The target is the chromophore lyase CpcS/CpeS from Limnothrix.

Target sequence: MSTIAEFLEKCVGKWFSQRTGHNLTDRKSVLGKGDLWMETLTADAPEAIALCQKYGADPQAIAAGLKMRWEAITASPNKELGSSVLLALAPDPSGAGPLLATPGSNGQPQPGRYSFGSDGALWITLPVEGGWIEERIWFASDNLRFRSSTTTRSGGPTFASFCSEIRMGVTPPKA

Starting nanobody (VHH), numbered sequentially along the chain: QVQLQESGGGLVQAGGSLRLSCAASGNTSSIIMMGWYRQAPGKEREFVAAITTGGNTFYADSVKGRFTISRDNAKNTVYLQMNSLKPEDTAVYYCASIDTGYWGQGTQVTVSS

Here is the predicted structure of the unmutated complex.
């Protein structure tokens, strides 16, 4: 059973991501590719302290953090850029706990949650305007990660996606 | 327990082509994704291309449009067709069973200007 800190450390690196998404409201598919950079974020980092302040959370409760940046490639020549911070707060005895994420709006944010399935996959739930995102994240190996995601609103699921992510830069195994 | 053997490297002039092969042996039925990484001296080993048993392909931006990955499932062999080669493609190319974590020994590709 991995801890949240151990799991997020495995997420560190540069990843090539391919996503197949389905908008369930208009029944359109979304295909995307992009680069994703993930690095650990220490509890004393300015971004971590600022995010805790926004949620009214104690920075001493931080168990692990990630800073993420991405460049998505669409069908047009334009790239979509983004960044986000995630902070996992101290787990309960089951290994589950609160999850803070960079909010998408100026509203008062509510924390998400993380937990682990019996198969070792990480499950996260993040509130969004009008609903929530549920995401399952797991590794086939150190260099291949999968994510499946569903966005649910008052009328039911509105979006679903699956990502395959390949680690782009690798330290070679010791000889 | 998987063994990966690369072949097909060599010296080629810029603009030329090479085809790399990677044969997998051992417990190959568990592999769902194979591919290629490359490492130039003093640099990190970087992703090049990958293919699943279902034929889905993945390419780094630096090689898209020039390199083509393909697979012969009956032979447990993956191929990398490298066209329009550039001096910056010079590296040792490593085959990997990406989902199971095994690596080949590497094959040198050198592109002269």
């Amino acid at each position: 059973m991995s801890t949240i800190a151990e799991f997020l450390e495995k997420c560190v690196g540069k990843w090539f991501s391919q996503r197949t998404g389905h908008n369930l409201t208009d029944r359109k598919s979304v295909l995307g590719k992009g680069d994703l950079w993930m690095e650990t974020l220490t509890a004393d980092a300015p971004e971590a302290i600022a995010l805790c302040q926004k949620y009214g959370a104690d920075p001493q409760a931080i168990a692990a953090g990630l800073k993420m940046r991405w460049e998505a490639i669409t069908a047009s020549p334009n790239k979509e850029l983004g960044s986000s911070v995630l902070l996992a707060l101290a787990p309960d005895p089951s290994g589950a706990g609160p999850l803070l994420a960079t909010p998408g709006s100026n509203g008062q944010p509510q924390p998400g949650r993380y937990s682990f399935g019996s198969d070792g996959a990480l499950w996260i739930t993040l509130p969004v305007e009008g609903g929530w995102i549920e995401e399952r994240i797991w590794f086939a190996s150190d260099n291949l990660r999968f994510r499946s995601s569903t966005t649910t609103r008052s009328g039911g699921p509105t979006f679903a996606s699956f990502c395959s992510e390949i680690r782009m830069g690798v330290t070679p195994p010791k000889a | 327990q998987v063994q990966l053997q690369e072949s097909g490297g060599g010296l080629v002039q810029a603009g030329g082509s090479l085809r790399l092969s990677c044969a997998a042996s051992g417990n190959t039925s568990s592999i769902i994704m194979m591919g290629w990484y490359r490492q130039a001296p003093g640099k990190e080993r970087e992703f090049v291309a990958a293919i699943t048993t279902g034929g889905n392909t993945f390419y780094a931006d630096s090689v898209k449009g020039r390199f083509t990955i393909s697979r012969d499932n009956a032979k447990n062999t993956v191929y990398l067709q490298m066209n329009s080669l550039k001096p910056e493609d010079t590296a040792v190319y490593y085959c990997a069973s990406i989902d199971t974590g095994y690596w080949g020994q590497g094959t040198q590709v050198t592109v002269s200007s």

All structures and binding outcomes here are computed predictions, not measurements.

Trial 1. Consider isoleucine in place of the binder's Phe58, in CDR2, which is predicted to worsen binding greatly. In the starting design, the first reference, the phenylalanine lies against target Phe16, Gln18, Ser164 and Ile166. With isoleucine, the binder cannot be placed reliably. A smaller, branched side chain probably cannot cover these strand residues as the flat ring does. The reference stands.

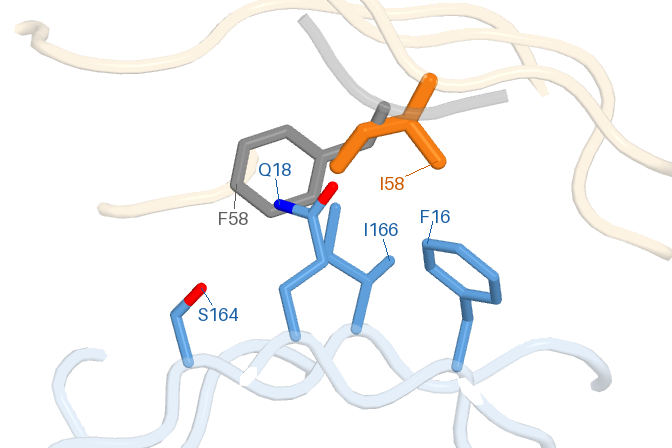
Isoleucine (orange) in place of Phe58 (gray), with target Phe16, Gln18, Ser164 and Ile166 in blue. Here and below, any dashes link polar atoms that lie close in one sampled model; the text goes by what most predictions agree on, which may be fewer bonds.

Trial 2. With methionine installed in place of Asp99, in CDR3, the nanobody is predicted to be a far inferior binder. The aspartate only grazes target Ala140, Ser141 and Leu144, yet the variant has no dependable binding orientation. Such light contacts do not explain so large a loss. Asp99 stays.

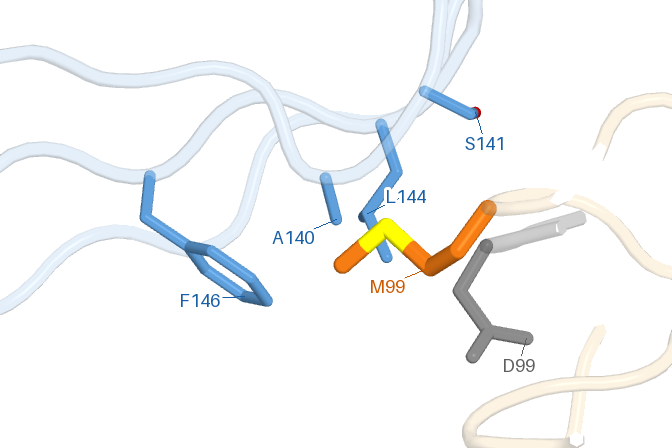
Methionine in place of Asp99, overlaid on the reference pose beside target Ala140, Ser141, Leu144 and Phe146.

Trial 3. Predicted outcome of asparagine in place of Ile98, in CDR3: the complex is strongly destabilized. Ile98 makes a backbone hydrogen bond to target Ser141, whereas the variant finds no clear seat on the target. Asparagine offers the same backbone, so the likely trouble is its polar amide near the hydrophobic target residues Leu144 and Ile166. The mutation is dropped.

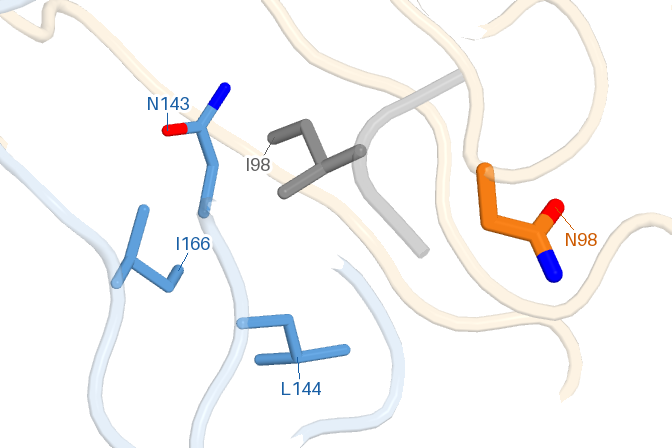
Asparagine in place of Ile98, overlaid on the reference pose beside target Asn143, Leu144 and Ile166.

Trial 4. Consider leucine in place of Ile32, in CDR1, with threonine in place of Ile98, a pair expected to weaken binding sharply. In the reference, Ile32 brushes target Phe146 and Ile98 bonds to target Ser141. The variant yields no trustworthy interface. Threonine is smaller and more polar than isoleucine and may suit this hydrophobic area poorly, but the effects cannot be separated. Neither mutation is kept.

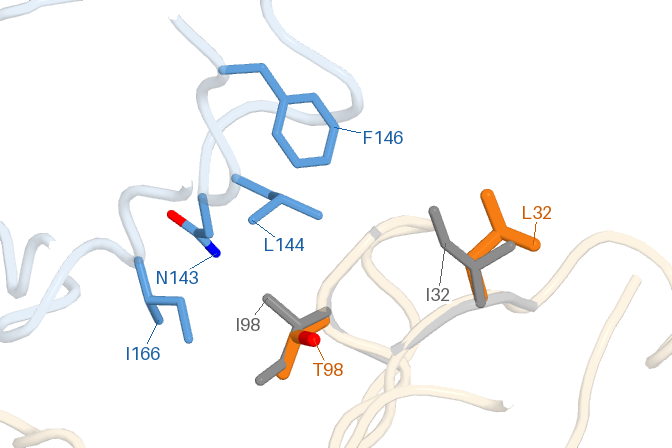
Leucine in place of Ile32 and threonine in place of Ile98, overlaid on the reference pose near target Leu144, Phe146 and Ile166.

Trial 5. With arginine in place of Asp99, the nanobody is modelled as a much poorer binder. The faint contacts with target Ala140, Ser141 and Leu144 give way to an uncertain placement. Both arginine and methionine are long and remove a negative charge, so aspartate's size or charge may matter, perhaps to the shape of CDR3. The reference is unchanged.

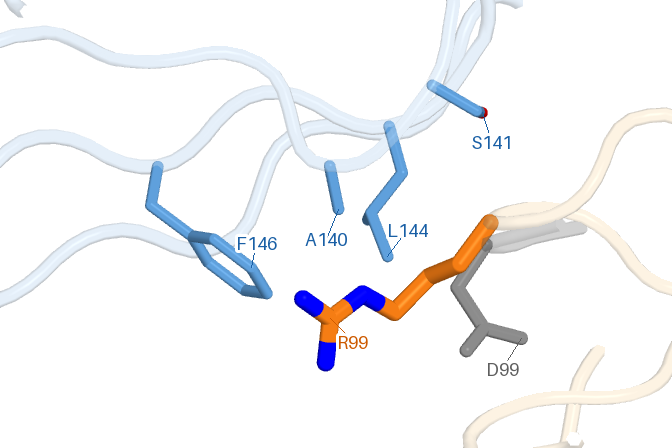
Arginine in place of Asp99, overlaid on the reference pose beside target Ala140, Ser141, Leu144 and Phe146.

Trial 6. Computed outcome of lysine in place of Tyr59, in CDR2: the complex is stabilized. Tyrosine and lysine alike only skim target Phe16, and elsewhere the binder's Glu44 loses its contact with target Gly169. The mutation exchanges an aromatic ring for a flexible, charged chain at the edge of the interface, but the contacts do not account for the gain. The Lys59 design becomes the reference.

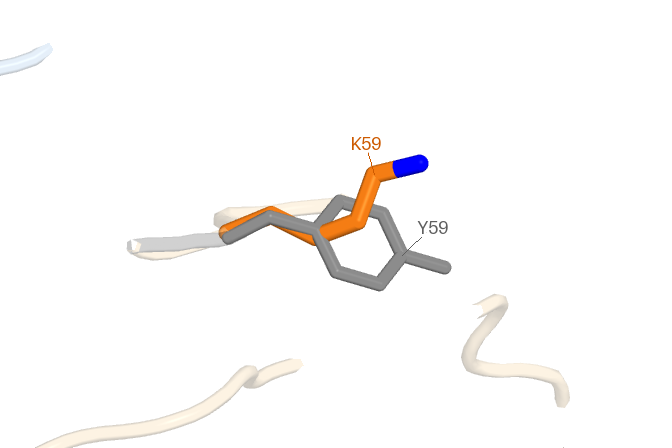
Lysine in place of Tyr59, with no target residue near enough to be drawn.

Trial 7. Consider leucine in place of Met33, in CDR1, with tryptophan in place of Ile98, which together greatly worsen predicted binding. Met33 rests on target Leu144 and Ile166, and Ile98 bonds to target Ser141. After the change, no arrangement is convincing. Tryptophan may be too bulky, or leucine may fit less readily than flexible methionine. Both are discarded.

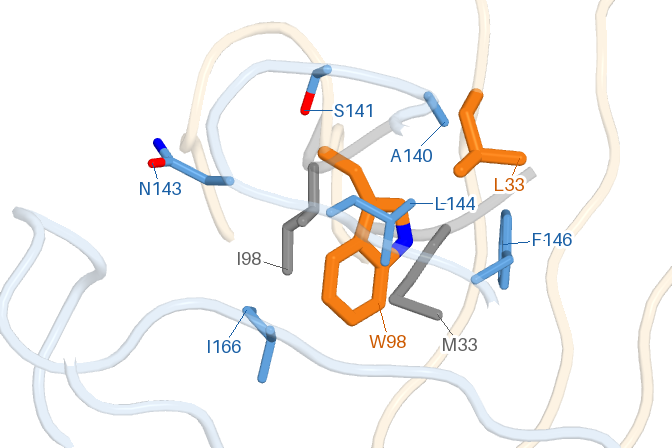
Leucine in place of Met33 and tryptophan in place of Ile98, near target Ser141, Leu144, Phe146 and Ile166.

Trial 8. With isoleucine in place of Met33 and leucine in place of Gly101, in CDR3, the design is expected to prove a far inferior binder. The reference has Met33 on target Leu144 and Ile166, and Gly101 just reaching target Ser141. The variant's contacts are too uncertain to read. Branching at position 33 could spoil the packing, or losing glycine could restrict the loop. Neither mutation goes forward.

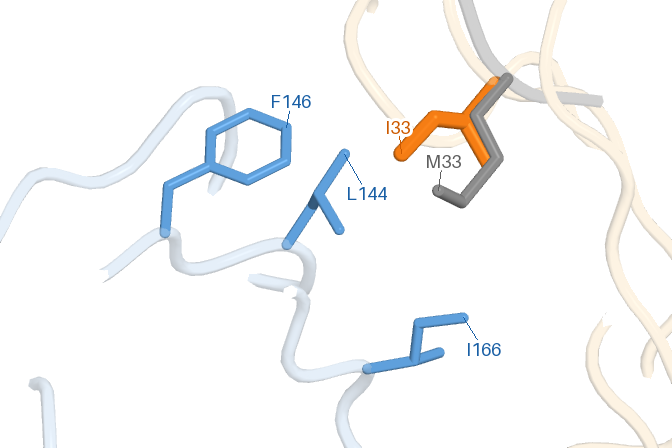
Isoleucine in place of Met33, overlaid on the reference pose beside target Leu144, Phe146 and Ile166.

Trial 9. Modelled outcome of proline in place of Phe58 together with leucine in place of Ile98: a more stable complex. Leu98 keeps the backbone hydrogen bond to target Ser141 and adds packing against target Leu144 and Ile166, plausibly because it branches farther from the backbone. Pro58 touches only Phe16 of the target patch that phenylalanine covered.

The binder also shifts. Its Ala50 meets target Ile166, and its Thr52 hydrogen-bonds to target Gln18. In the framework, Tyr37 lets go of target Arg167 and Val170, while Arg45 moves its backbone hydrogen bond from target Val170 to Thr171. Neither mutation can be credited alone, and both join Lys59 in the new reference.

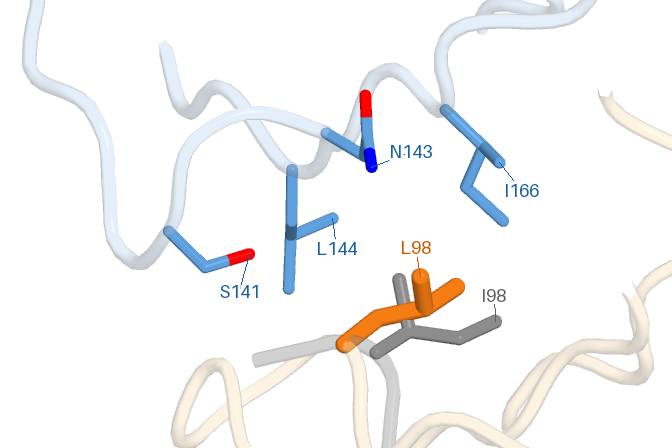
Leucine in place of Ile98, with target Ser141, Asn143, Leu144 and Ile166.

Trial 10. Consider aspartate in place of Asn56 and alanine in place of Pro58, both in CDR2, which are predicted to make binding much worse. Asn56 lies against target Phe16 and Gln18 and hydrogen-bonds to target Gln18 and Lys33, whereas Asp56 here holds no lasting contact. Ala58 still meets target Phe16, but the binder moves. Its Ala50 and Thr52 lose their hold on target Ile166 and Gln18, and its Tyr37 returns to target Arg167 and Val170. CDR2 appears to have loosened, and the reference stands.

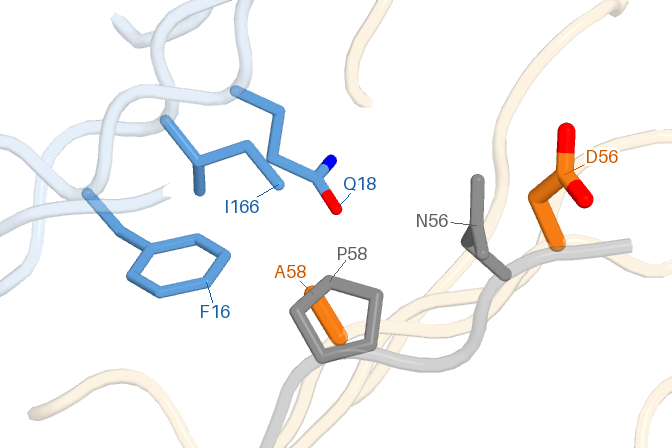
Aspartate in place of Asn56 and alanine in place of Pro58, with the reference binder overlaid on the new pose near target Phe16, Gln18 and Ile166.

Trial 11. With only aspartate in place of Asn56, the nanobody is predicted to be a roughly equivalent binder. Asp56 retains the packing against target Phe16 and the hydrogen bond to target Gln18, and forms a salt bridge with target Lys33. The cost of taking a charge out of water may offset that pairing. Since aspartate alone is tolerated, the loss in trial 10 points to Ala58, by itself or combined with Asp56. The reference keeps Asn56.

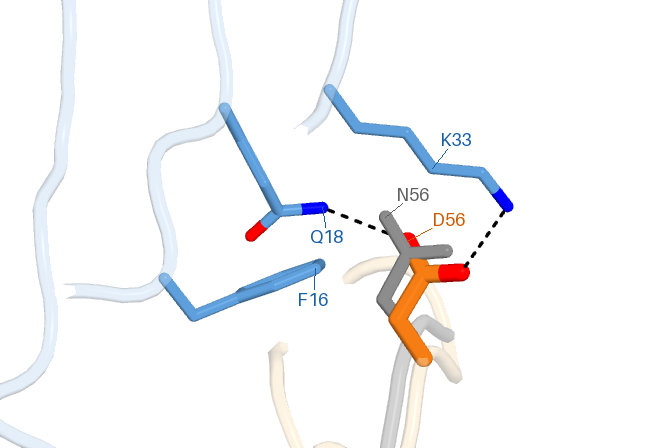
Aspartate in place of Asn56, with target Phe16, Gln18 and Lys33.

Trial 12. Expected outcome of tyrosine in place of Thr52, in CDR2, with phenylalanine in place of Leu98: a greatly destabilized complex. Position 52 trades its hydrogen bond and packing at target Gln18 for the same interactions at target Ser164. Phe98 keeps leucine's target partners, Ser141, Leu144 and Ile166. The pose shifts, however, pulling binder Ala50 off target Ile166 and binder Asn56 off target Phe16. Either larger side chain could be displacing CDR2, and neither is retained.

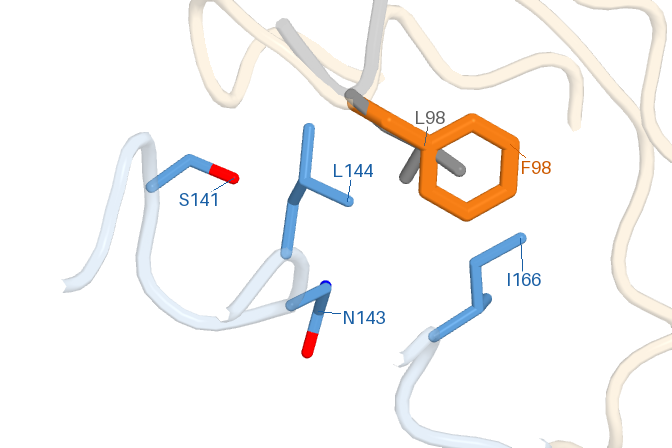
Phenylalanine in place of Leu98, with target Ser141, Asn143, Leu144 and Ile166.

Trial 13. Consider valine in place of Leu98, which severely weakens computed binding. Leucine bonds through the backbone to target Ser141 and leans on target Leu144 and Ile166, while the valine variant has no well-defined position on the target. Valine is also hydrophobic but is a carbon smaller, which suggests that reach matters here as well. Leu98 stays.

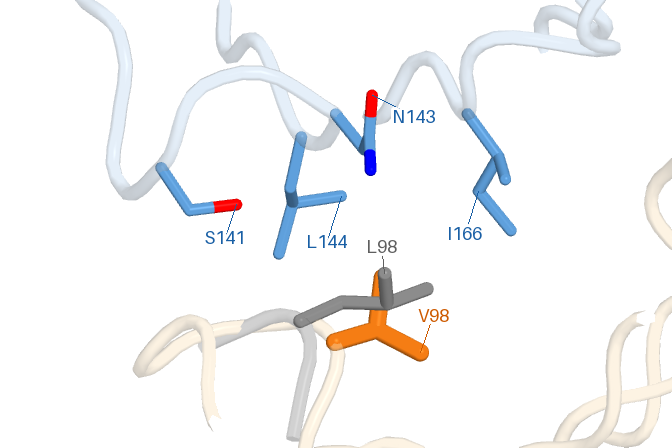
Valine in place of Leu98, with target Ser141, Asn143, Leu144 and Ile166.

Trial 14. With tyrosine installed in place of Met33, the nanobody is predicted to be a superior binder. Tyr33 preserves methionine's contacts with target Leu144 and Ile166, extends to target Phe146 and Ser164, and hydrogen-bonds to that serine. A ring tipped with a hydroxyl seems well matched to a hydrophobic patch with a polar edge. Binder Thr53 also gains hydrogen bonding to target Gln18, although binder Thr52 no longer packs there, and framework Glu44 and Arg45 lose contacts with target Val170 and Thr171. Tyr33 enters the reference.

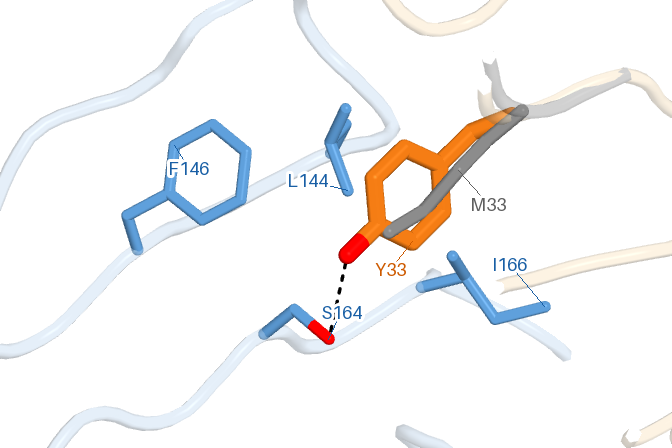
Tyrosine in place of Met33, with target Leu144, Phe146, Ser164 and Ile166.

Trial 15. Predicted outcome of leucine in place of Pro58: the complex is destabilized. Proline sits against target Phe16 and Met168, and leucine against target Phe16 and Gln18. The binder moves, restoring framework contacts with target Arg167 and Val170. Meanwhile, its Thr52 and Thr53 give up hydrogen bonds to target Gln18, and Thr52 leaves target Ile166. As the alanine variant also suggests, proline's rigid ring may help seat CDR2 in this pose. Pro58 is retained.

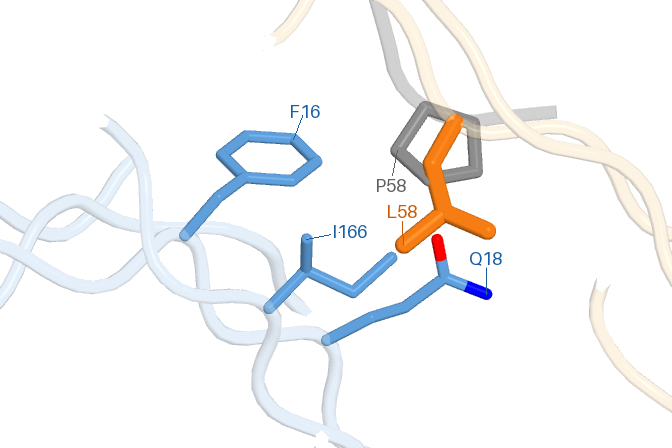
Leucine in place of Pro58, with the reference binder overlaid on the new pose near target Phe16, Gln18 and Ile166.

The best design overall comes from trial 14 and carries Tyr33, Pro58, Lys59 and Leu98. It is predicted to bind far better than the starting nanobody, and its interface is modelled with confidence.

Final sequence: QVQLQESGGGLVQAGGSLRLSCAASGNTSSIIYMGWYRQAPGKEREFVAAITTGGNTPKADSVKGRFTISRDNAKNTVYLQMNSLKPEDTAVYYCASLDTGYWGQGTQVTVSS

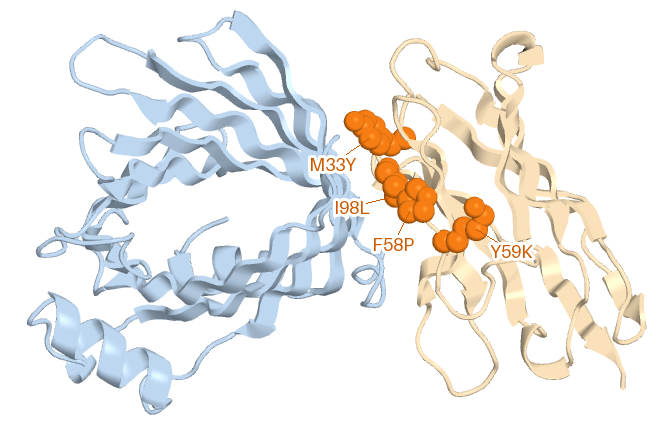
The whole final complex, with the target in pale blue, the binder in pale orange and the side chains that differ from the start as orange spheres.

The predictions favor a binder that covers the target's hydrophobic strand residues Leu144, Phe146 and Ile166. At binder position 33, tyrosine does this while bonding to target Ser164. At position 98, the preference is for a medium-sized aliphatic residue with a backbone hydrogen bond to target Ser141, and leucine paired with Pro58 fares best.

In CDR2, they favor proline at 58 against target Phe16 and Met168, with compact polar residues around target Gln18: threonines at 52 and 53, and asparagine or aspartate at 56, which also reaches target Lys33. Binder Ala50, Phe47 and Tyr37 complete the interface on target Ile166, Met168 and Asn143, respectively. Lysine at 59 and aspartate at 99 are preferred for reasons the contacts leave open.

The predictions argue against polar or undersized residues at binder position 98, long replacements for Asp99, and isoleucine, leucine or probably alanine at 58. Aromatics at 52 or 98 and branched chains at 33 are suspect, though they appear only in paired mutations. Poses that regain framework contacts around target Arg167 while loosening CDR2 from target Gln18 are consistently predicted to bind less well.